# Side-chain changes in a minibinder against rubrerythrin

The target was bacterial rubrerythrin: MNNLSKAIKTAIKLEEDGMDFYQKASEKTSHPFGKKMFLSFAEDEKRHLTILKEILSDLKFSDFDRFFEEKKPREKIKTIFGEVKSEIKERIAANSDELEALKIGMDMESKSVEFYQGAVEKTQDSHQKAFFNRLIDEEKEHYELLQNTRSYLKDSGEWFLWEEKALLDGG

The starting minibinder was: MSSSSSSLANLSPEQKKFYKILARRIKKAKKDGDEEALQLALFFLGYLKYPPMSPANARFFKRILGELLSEEELNLDFDDVFADQ

This is the structural model for those sequences.
């Protein structure tokens, strides 16, 4: 099995683990914004998983540009592979809360960036590099949203951010 | 004690428009008993005080707002709404 095929199989495992993590995080999050964020990330992982499985089955990059040309909006996701996934799955099942889920998600996205950066360095095909760089950009966008949300919740202490009085106090 | 009315005075014109839209949606959500819409509107209202977000985060927020707001209400410059002043 060549290095590309191994990288794609690892990437598929990353996407599966992330899809599962974000799906479970959405189920444990009561606030509707948090649910929508985690579900959106899970859907992005599912889309990436589909693309990666197609790449694996072809192994010839015959029409990689089609994925980039038809997807003008850059909705993004990614997540994490093997060595980390076993530990993360155990934590998600046992210790998930909203702040911890955000922290775990940030760690997963950071490790996915590292993995895909390594894949870009080992890939000689310009279309594969473009694809992995697109995934890196999406992972960084997820990281940023997770980070901003976590910082916000630490400051406010709650998803519910405004008291009703502030709106009615025409002050 | 004096009220903190200065918080509204510091909002940009686009932020004031967004504030008024969200206030109306909060009243409607409470009248309709729509807890999801209420919590979403309250979340975004609180974000007016939060540090700016990247354009990618703003696009995501706009998509979620599309589930809450009408096309006319979405006719705002959300880069300006969520920008740090």
């Amino acid at each position: 099995m060549n290095n590309l095929s191994k990288a794609i199989k690892t990437a598929i495992k990353l996407e599966e683990d992330g899809m599962d993590f974000y799906q479970k995080a959405s189920e444990k999050t009561s606030h509707p914004f948090g649910k929508k964020m985690f579900l959106s990330f899970a859907e992005d992982e599912k889309r990436h998983l589909t693309i990666l499985k197609e790449i694996l089955s072809d192994l010839k990059f015959s029409d990689f540009d089609r994925f980039f040309e038809e997807k003008k909006p850059r909705e993004k996701i990614k997540t994490i592979f093997g060595e980390v996934k076993s530990e993360i799955k155990e934590r998600i099942a046992a210790n998930s809360d909203e702040l911890e889920a955000l922290k775990i998600g940030m760690d997963m996205e950071s490790k996915s960036v590292e993995f895909y950066q390594g894949a870009v360095e080992k890939t000689q095909d310009s279309h594969q590099k473009a694809f992995f760089n697109r995934l890196i950009d999406e992972e960084k966008e997820h990281y940023e949203l997770l980070q901003n949300t976590r910082s916000y919740l630490k400051d406010s202490g709650e998803w519910f951010l405004w008291e009703e009085k502030a709106l009615l106090d025409g002050g | 004690m004096s009220s903190s009315s200065s918080s509204l005075a510091n909002l940009s014109p686009e932020q004031k428009k967004f504030y008024k839209i969200l206030a109306r949606r909060i009243k409607k959500a409470k009248k309709d008993g729509d807890e999801e819409a209420l919590q979403l509107a309250l979340f975004f209202l609180g974000y007016l005080k939060y540090p700016p977000m990247s354009p990618a985060n703003a696009r995501f927020f706009k998509r979620i707002l599309g589930e809450l707001l009408s096309e006319e209400e979405l006719n705002l410059d959300f880069d300006d709404v969520f920008a740090d002043q």

All structures and binding outcomes described here were predicted, not measured.

## Y50I

Binder Y50, in a loop, lay against target Y152 and hydrogen-bonded to its backbone. The change to isoleucine was predicted to be neutral, and the starting design remained the current lead. Isoleucine has no side-chain hydrogen-bonding group, but the modelled complex was too uncertain to show why it was tolerated.

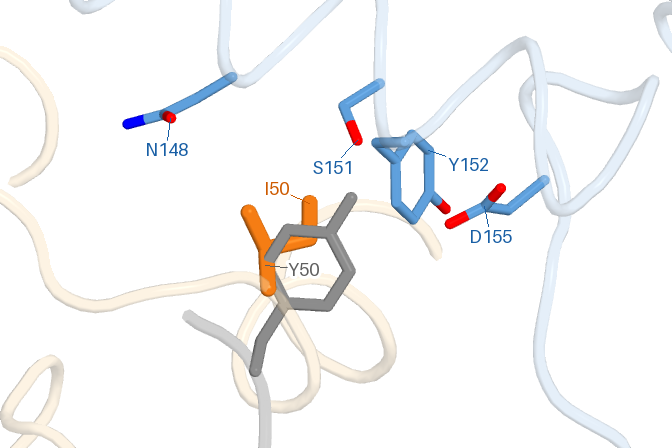
Y50I near target N148, S151, Y152 and D155, with the old side chain gray, the new one orange and target residues blue. Each close-up shows one of several predicted models, with close polar atoms joined by dashes; the discussion ignores those that don't recur across predictions.

## F60G/R63F

In binder helix 3, F60 contacted target F33, M37, S40 and L145, while R63 hydrogen-bonded to target S40. The variant ranked worse and could not be placed reliably. Removing the ring from a largely hydrophobic patch was a plausible cause, although R63F may have contributed.

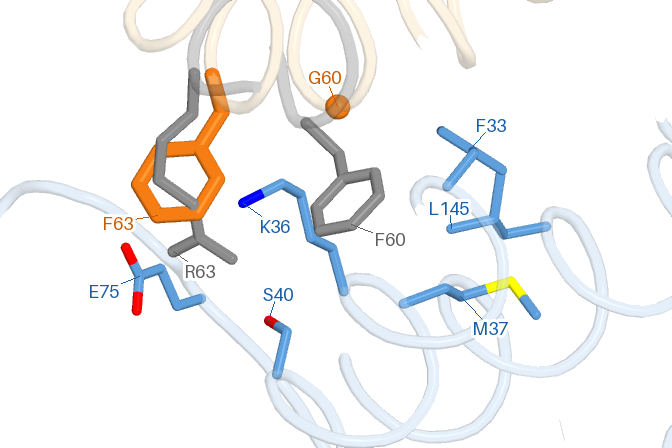
F60G/R63F with target F33, M37, S40 and L145.

## Y19F/K30Y

Both changes fell in binder helix 1, where Y19 touched target L167 and K30 had no consistent partner. Predicted binding was reduced. No dependable structure emerged to explain the loss or assign it to either change.

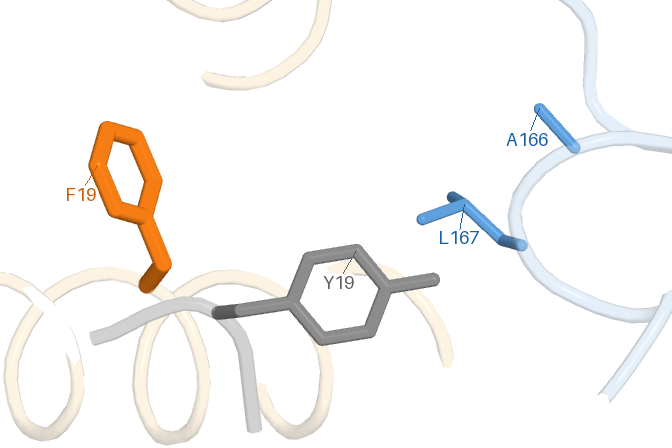
Y19F beside target A166 and L167.

## F44D

F44, in binder helix 2, rested against target F33. Aspartate here was predicted to be deleterious. The new geometry was uncertain, but exchanging an aromatic contact for a charge that is costly to bury probably accounted for the loss.

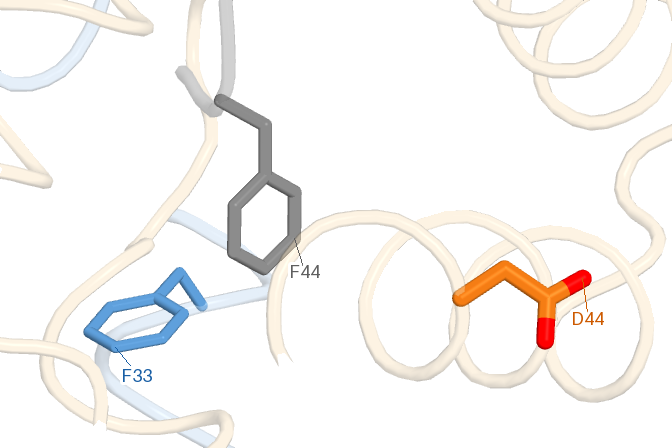
F44D beside target F33.

## Y19I/L42F

Binder Y19 contacted target L167, and L42, in helix 2, met target F160. With both replaced, predicted binding was essentially unchanged, and the current lead was kept.

The binder shifted, bringing F42 against target L161 and W162, while I19 only grazed target F81 and L167. Binder A23, S54 and P55 gained contacts with target L167, E141 and K72, respectively. One arrangement seemed to have been traded for another of similar merit.

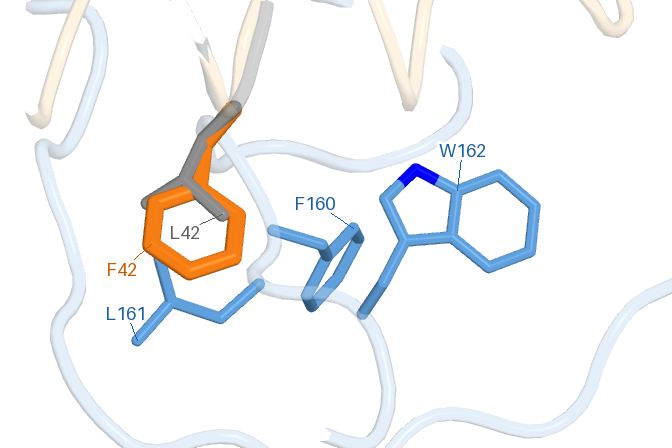
L42F with target F160, L161 and W162.

## N57Y/F60W

This variant enlarged two residues of binder helix 3: N57, which brushed target E141, E144, L145 and N148, and F60, on the patch around target F33 and M37. Predicted affinity was lower, and the binding mode was unresolved. Either larger ring may have crowded the interface.

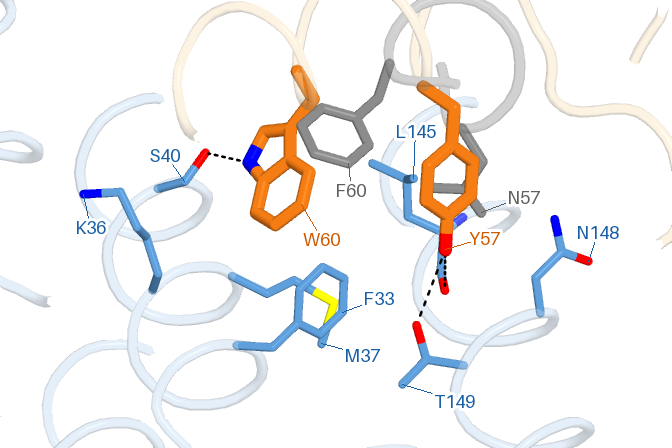
N57Y/F60W with target F33, M37, L145 and N148.

## F43L/F60Y

F43, in binder helix 2, sat among target H31, F33, Y152 and W159, sharing F33 with binder F60. Together the changes were predicted to diminish binding. The new contacts could not be established, so lost aromatic surface at position 43 and a buried hydroxyl at 60 both remained possible causes.

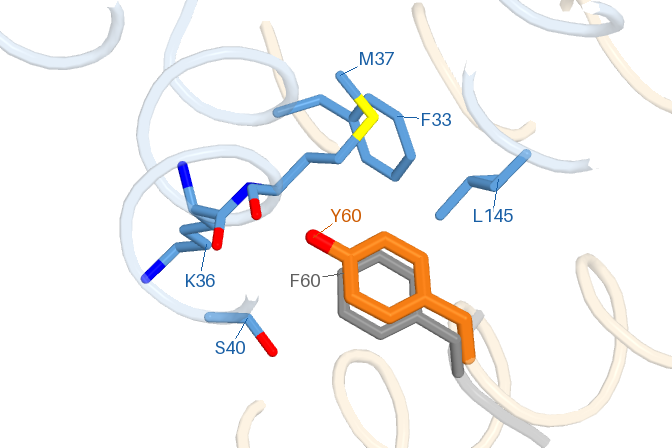
F60Y with target F33, M37, S40 and L145.

## S3K/L42K

Binder S3, in the N-terminal loop, made no lasting target contact, whereas L42 leaned on target F160. The variant with lysine at both positions ranked better and became the current lead.

K42 kept the F160 contact and added a salt bridge to target E164, while K3 remained unengaged. Lysine, a hydrocarbon chain with a charged tip, suits a site where a ring adjoins an acid. This offered a likely explanation, although neither change was tested alone.

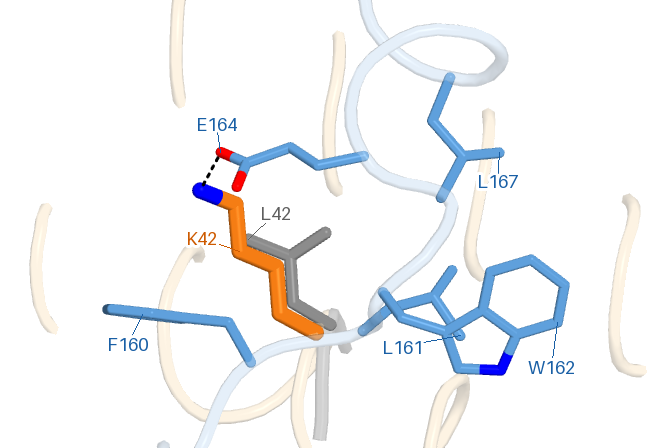
L42K with target F160, W162 and E164.

## M53K/A56R

Binder M53, in the loop before helix 3, had no regular partner, and A56, within that helix, touched target E141. Predicted binding was improved, and both changes were carried forward.

K53 lay against target E144 and formed a backbone hydrogen bond with it. R56 made a salt bridge with target D44, hydrogen-bonded to S40 and contacted F41 and E141. Elsewhere, binder Y47 and Y50 reached target N148, while binder R63 lost its bond to S40 and K42 its packing against target E164. Positive charge probably complemented this acidic region, but the two contributions could not be separated.

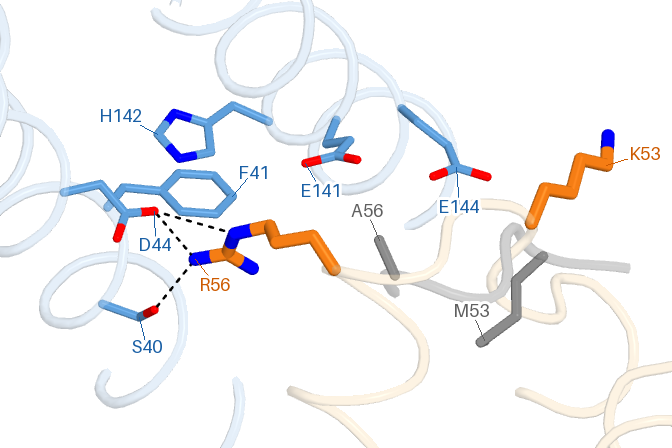
M53K/A56R with target S40, F41, D44, E141 and E144.

## Y47M

Y47, in binder helix 2, touched target N148. Methionine was predicted to boost binding, making this variant the current lead.

M47 contacted both N148 and target Y152, and binder F43 gained a backbone hydrogen bond with Y152. The flexible side chain may have let helix 2 settle more snugly. That apparently outweighed adjustments at binder R56, which lost target S40 and F41 and approached the like charge of target R47.

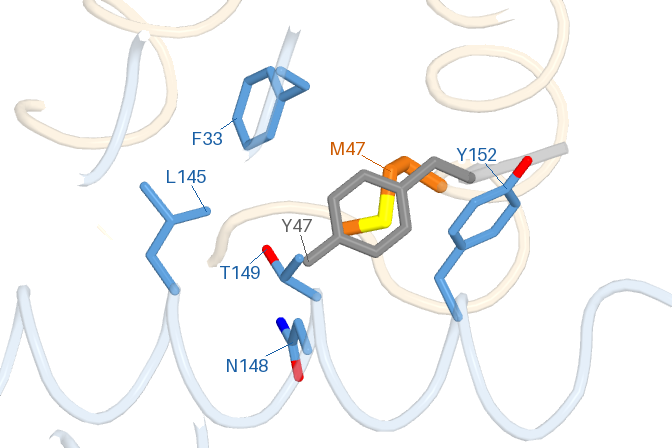
Y47M with target N148, T149 and Y152.

## Q39E/I64V

Binder Q39, in helix 2, lay against target P32, and I64, in helix 3, against target F33 and K36. The variant ranked about level with the current lead and was not adopted. Both new residues kept the same partners, perhaps because the changes in shape were modest. Added contacts from binder L48 to target W159 and binder F60 to target K36 brought no evident benefit.

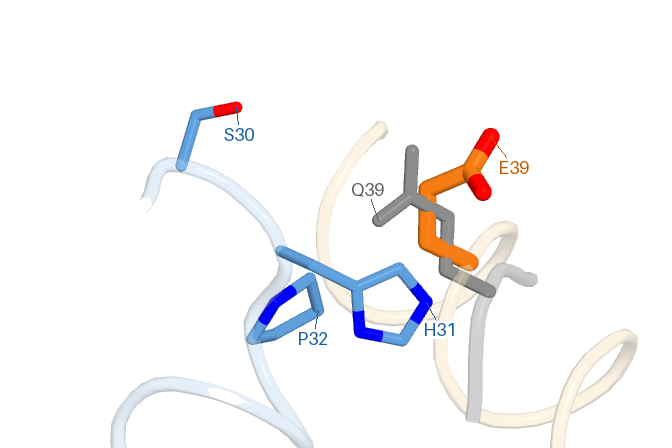
Q39E with target S30, H31 and P32.

## Y19W

In the current lead, binder Y19 hydrogen-bonded to the backbone of target E163. Tryptophan left predicted affinity about the same and was not retained. Its ring instead lay against target W162 and A166, suggesting an even exchange of a hydrogen bond for nonpolar contact.

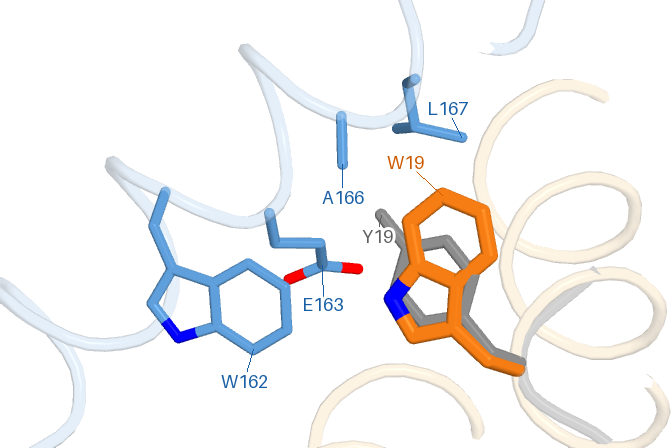
Y19W with target W162, E163, A166 and L167.

## F44V/R56Y

Binder F44 contacted target F33, while R56 touched target E141 and formed salt bridges with D44 and E138. Predicted affinity was far lower for this variant, which had no trustworthy placement. Shrinking a hydrophobic contact and removing the partner of two acids could both have been costly.

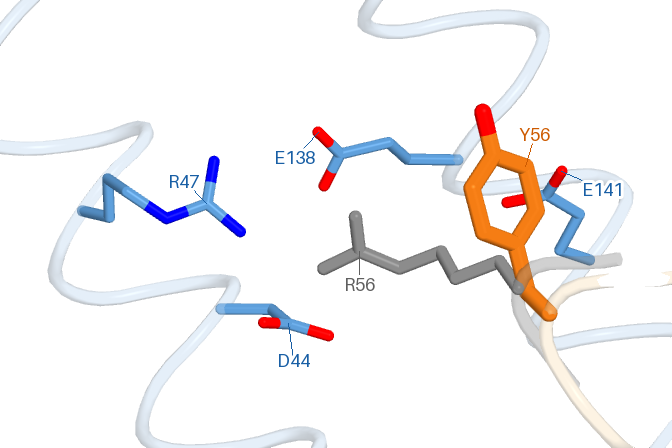
R56Y with target D44, R47, E138 and E141.

## D32E/Q39E

D32, in binder helix 1, lacked a stable target contact, and Q39 touched target P32. The pair of changes was predicted to be neutral, so the current lead stood. E32 found no partner and E39 stayed on P32, leaving the contacts much as before.

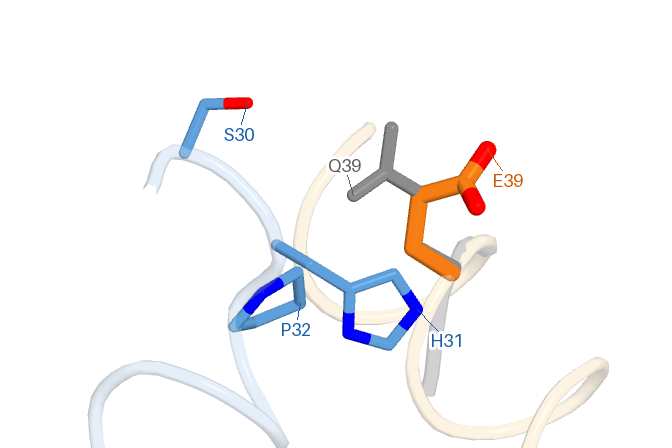
Q39E beside target S30, H31 and P32.

## D32E/P52M

Here the change at binder D32 was joined by one at loop residue P52, which only skimmed target E144. Predicted binding was about unchanged, and neither was kept. E32 remained free, M52 made fuller contact with E144, and binder S54 gained a hydrogen bond to target E141. These additions may have been worth little on a polar surface where water competes.

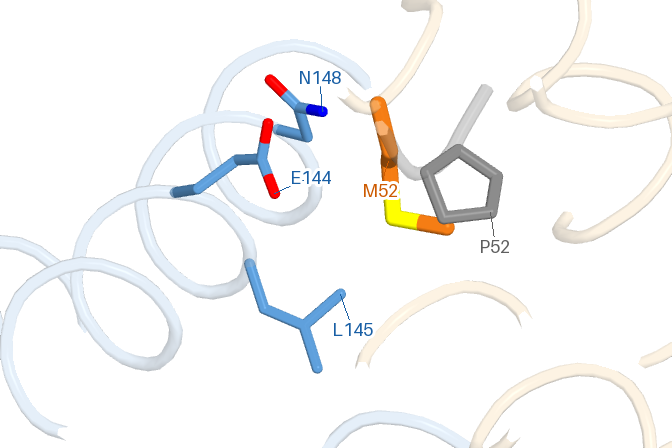
P52M with target E144, L145 and N148.

## Q39E

Binder Q39, resting on target P32, was changed alone. The variant ranked neither better nor worse, and glutamine stayed. E39 preserved the contact, which suggested that shape mattered more than charge here.

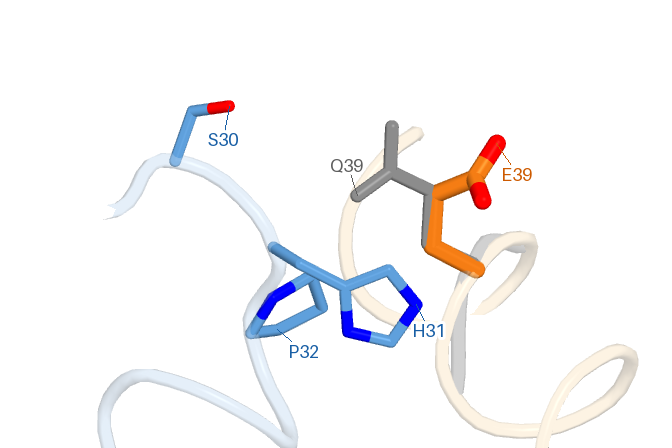
Q39E near target S30, H31 and P32.

## The design with S3K/L42K/Y47M/M53K/A56R

The best design overall was: MSKSSSSLANLSPEQKKFYKILARRIKKAKKDGDEEALQLAKFFLGMLKYPPKSPRNARFFKRILGELLSEEELNLDFDDVFADQ

It ranked far better than the starting design, and its interface was predicted with confidence.

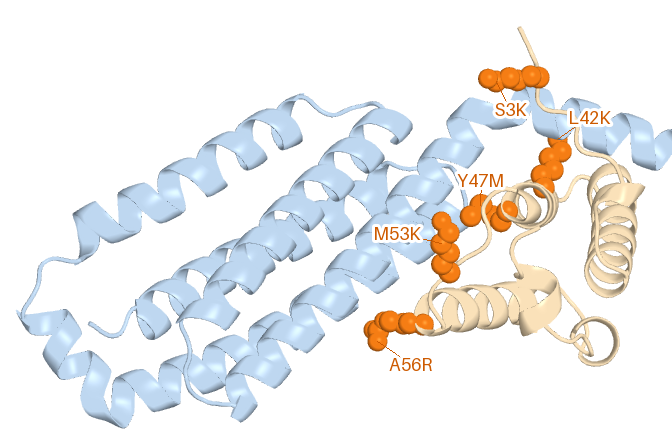
The final complex, with the target pale blue, the binder pale orange and side chains that differ from the start as orange spheres.

## What rubrerythrin asked of a binder

The predictions favored a hydrophobic center in which binder L40, F43, F44, F60, F61 and I64 gathered around target F33. Phenylalanine was the preferred residue at 43, 44 and 60, whereas valine was tolerated at 64. Beside this center, methionine was favored over tyrosine at binder position 47, facing target N148 and Y152.

Around the edges, the predictions favored long, positively charged side chains: arginine at 56 toward target D44 and E138, lysine at 53 near target E144, and lysine at 42 against target F160. Each arrived with a second change, and the K42 salt bridge was absent from the final model, so their individual roles remained inferences.

Glutamate at 32 or 39 and extra bulk at 19 or 52 offered no predicted gain. The main thing to avoid was replacing the central phenylalanines: every variant that altered 43, 44 or 60 ranked worse, most severely the one that also removed R56.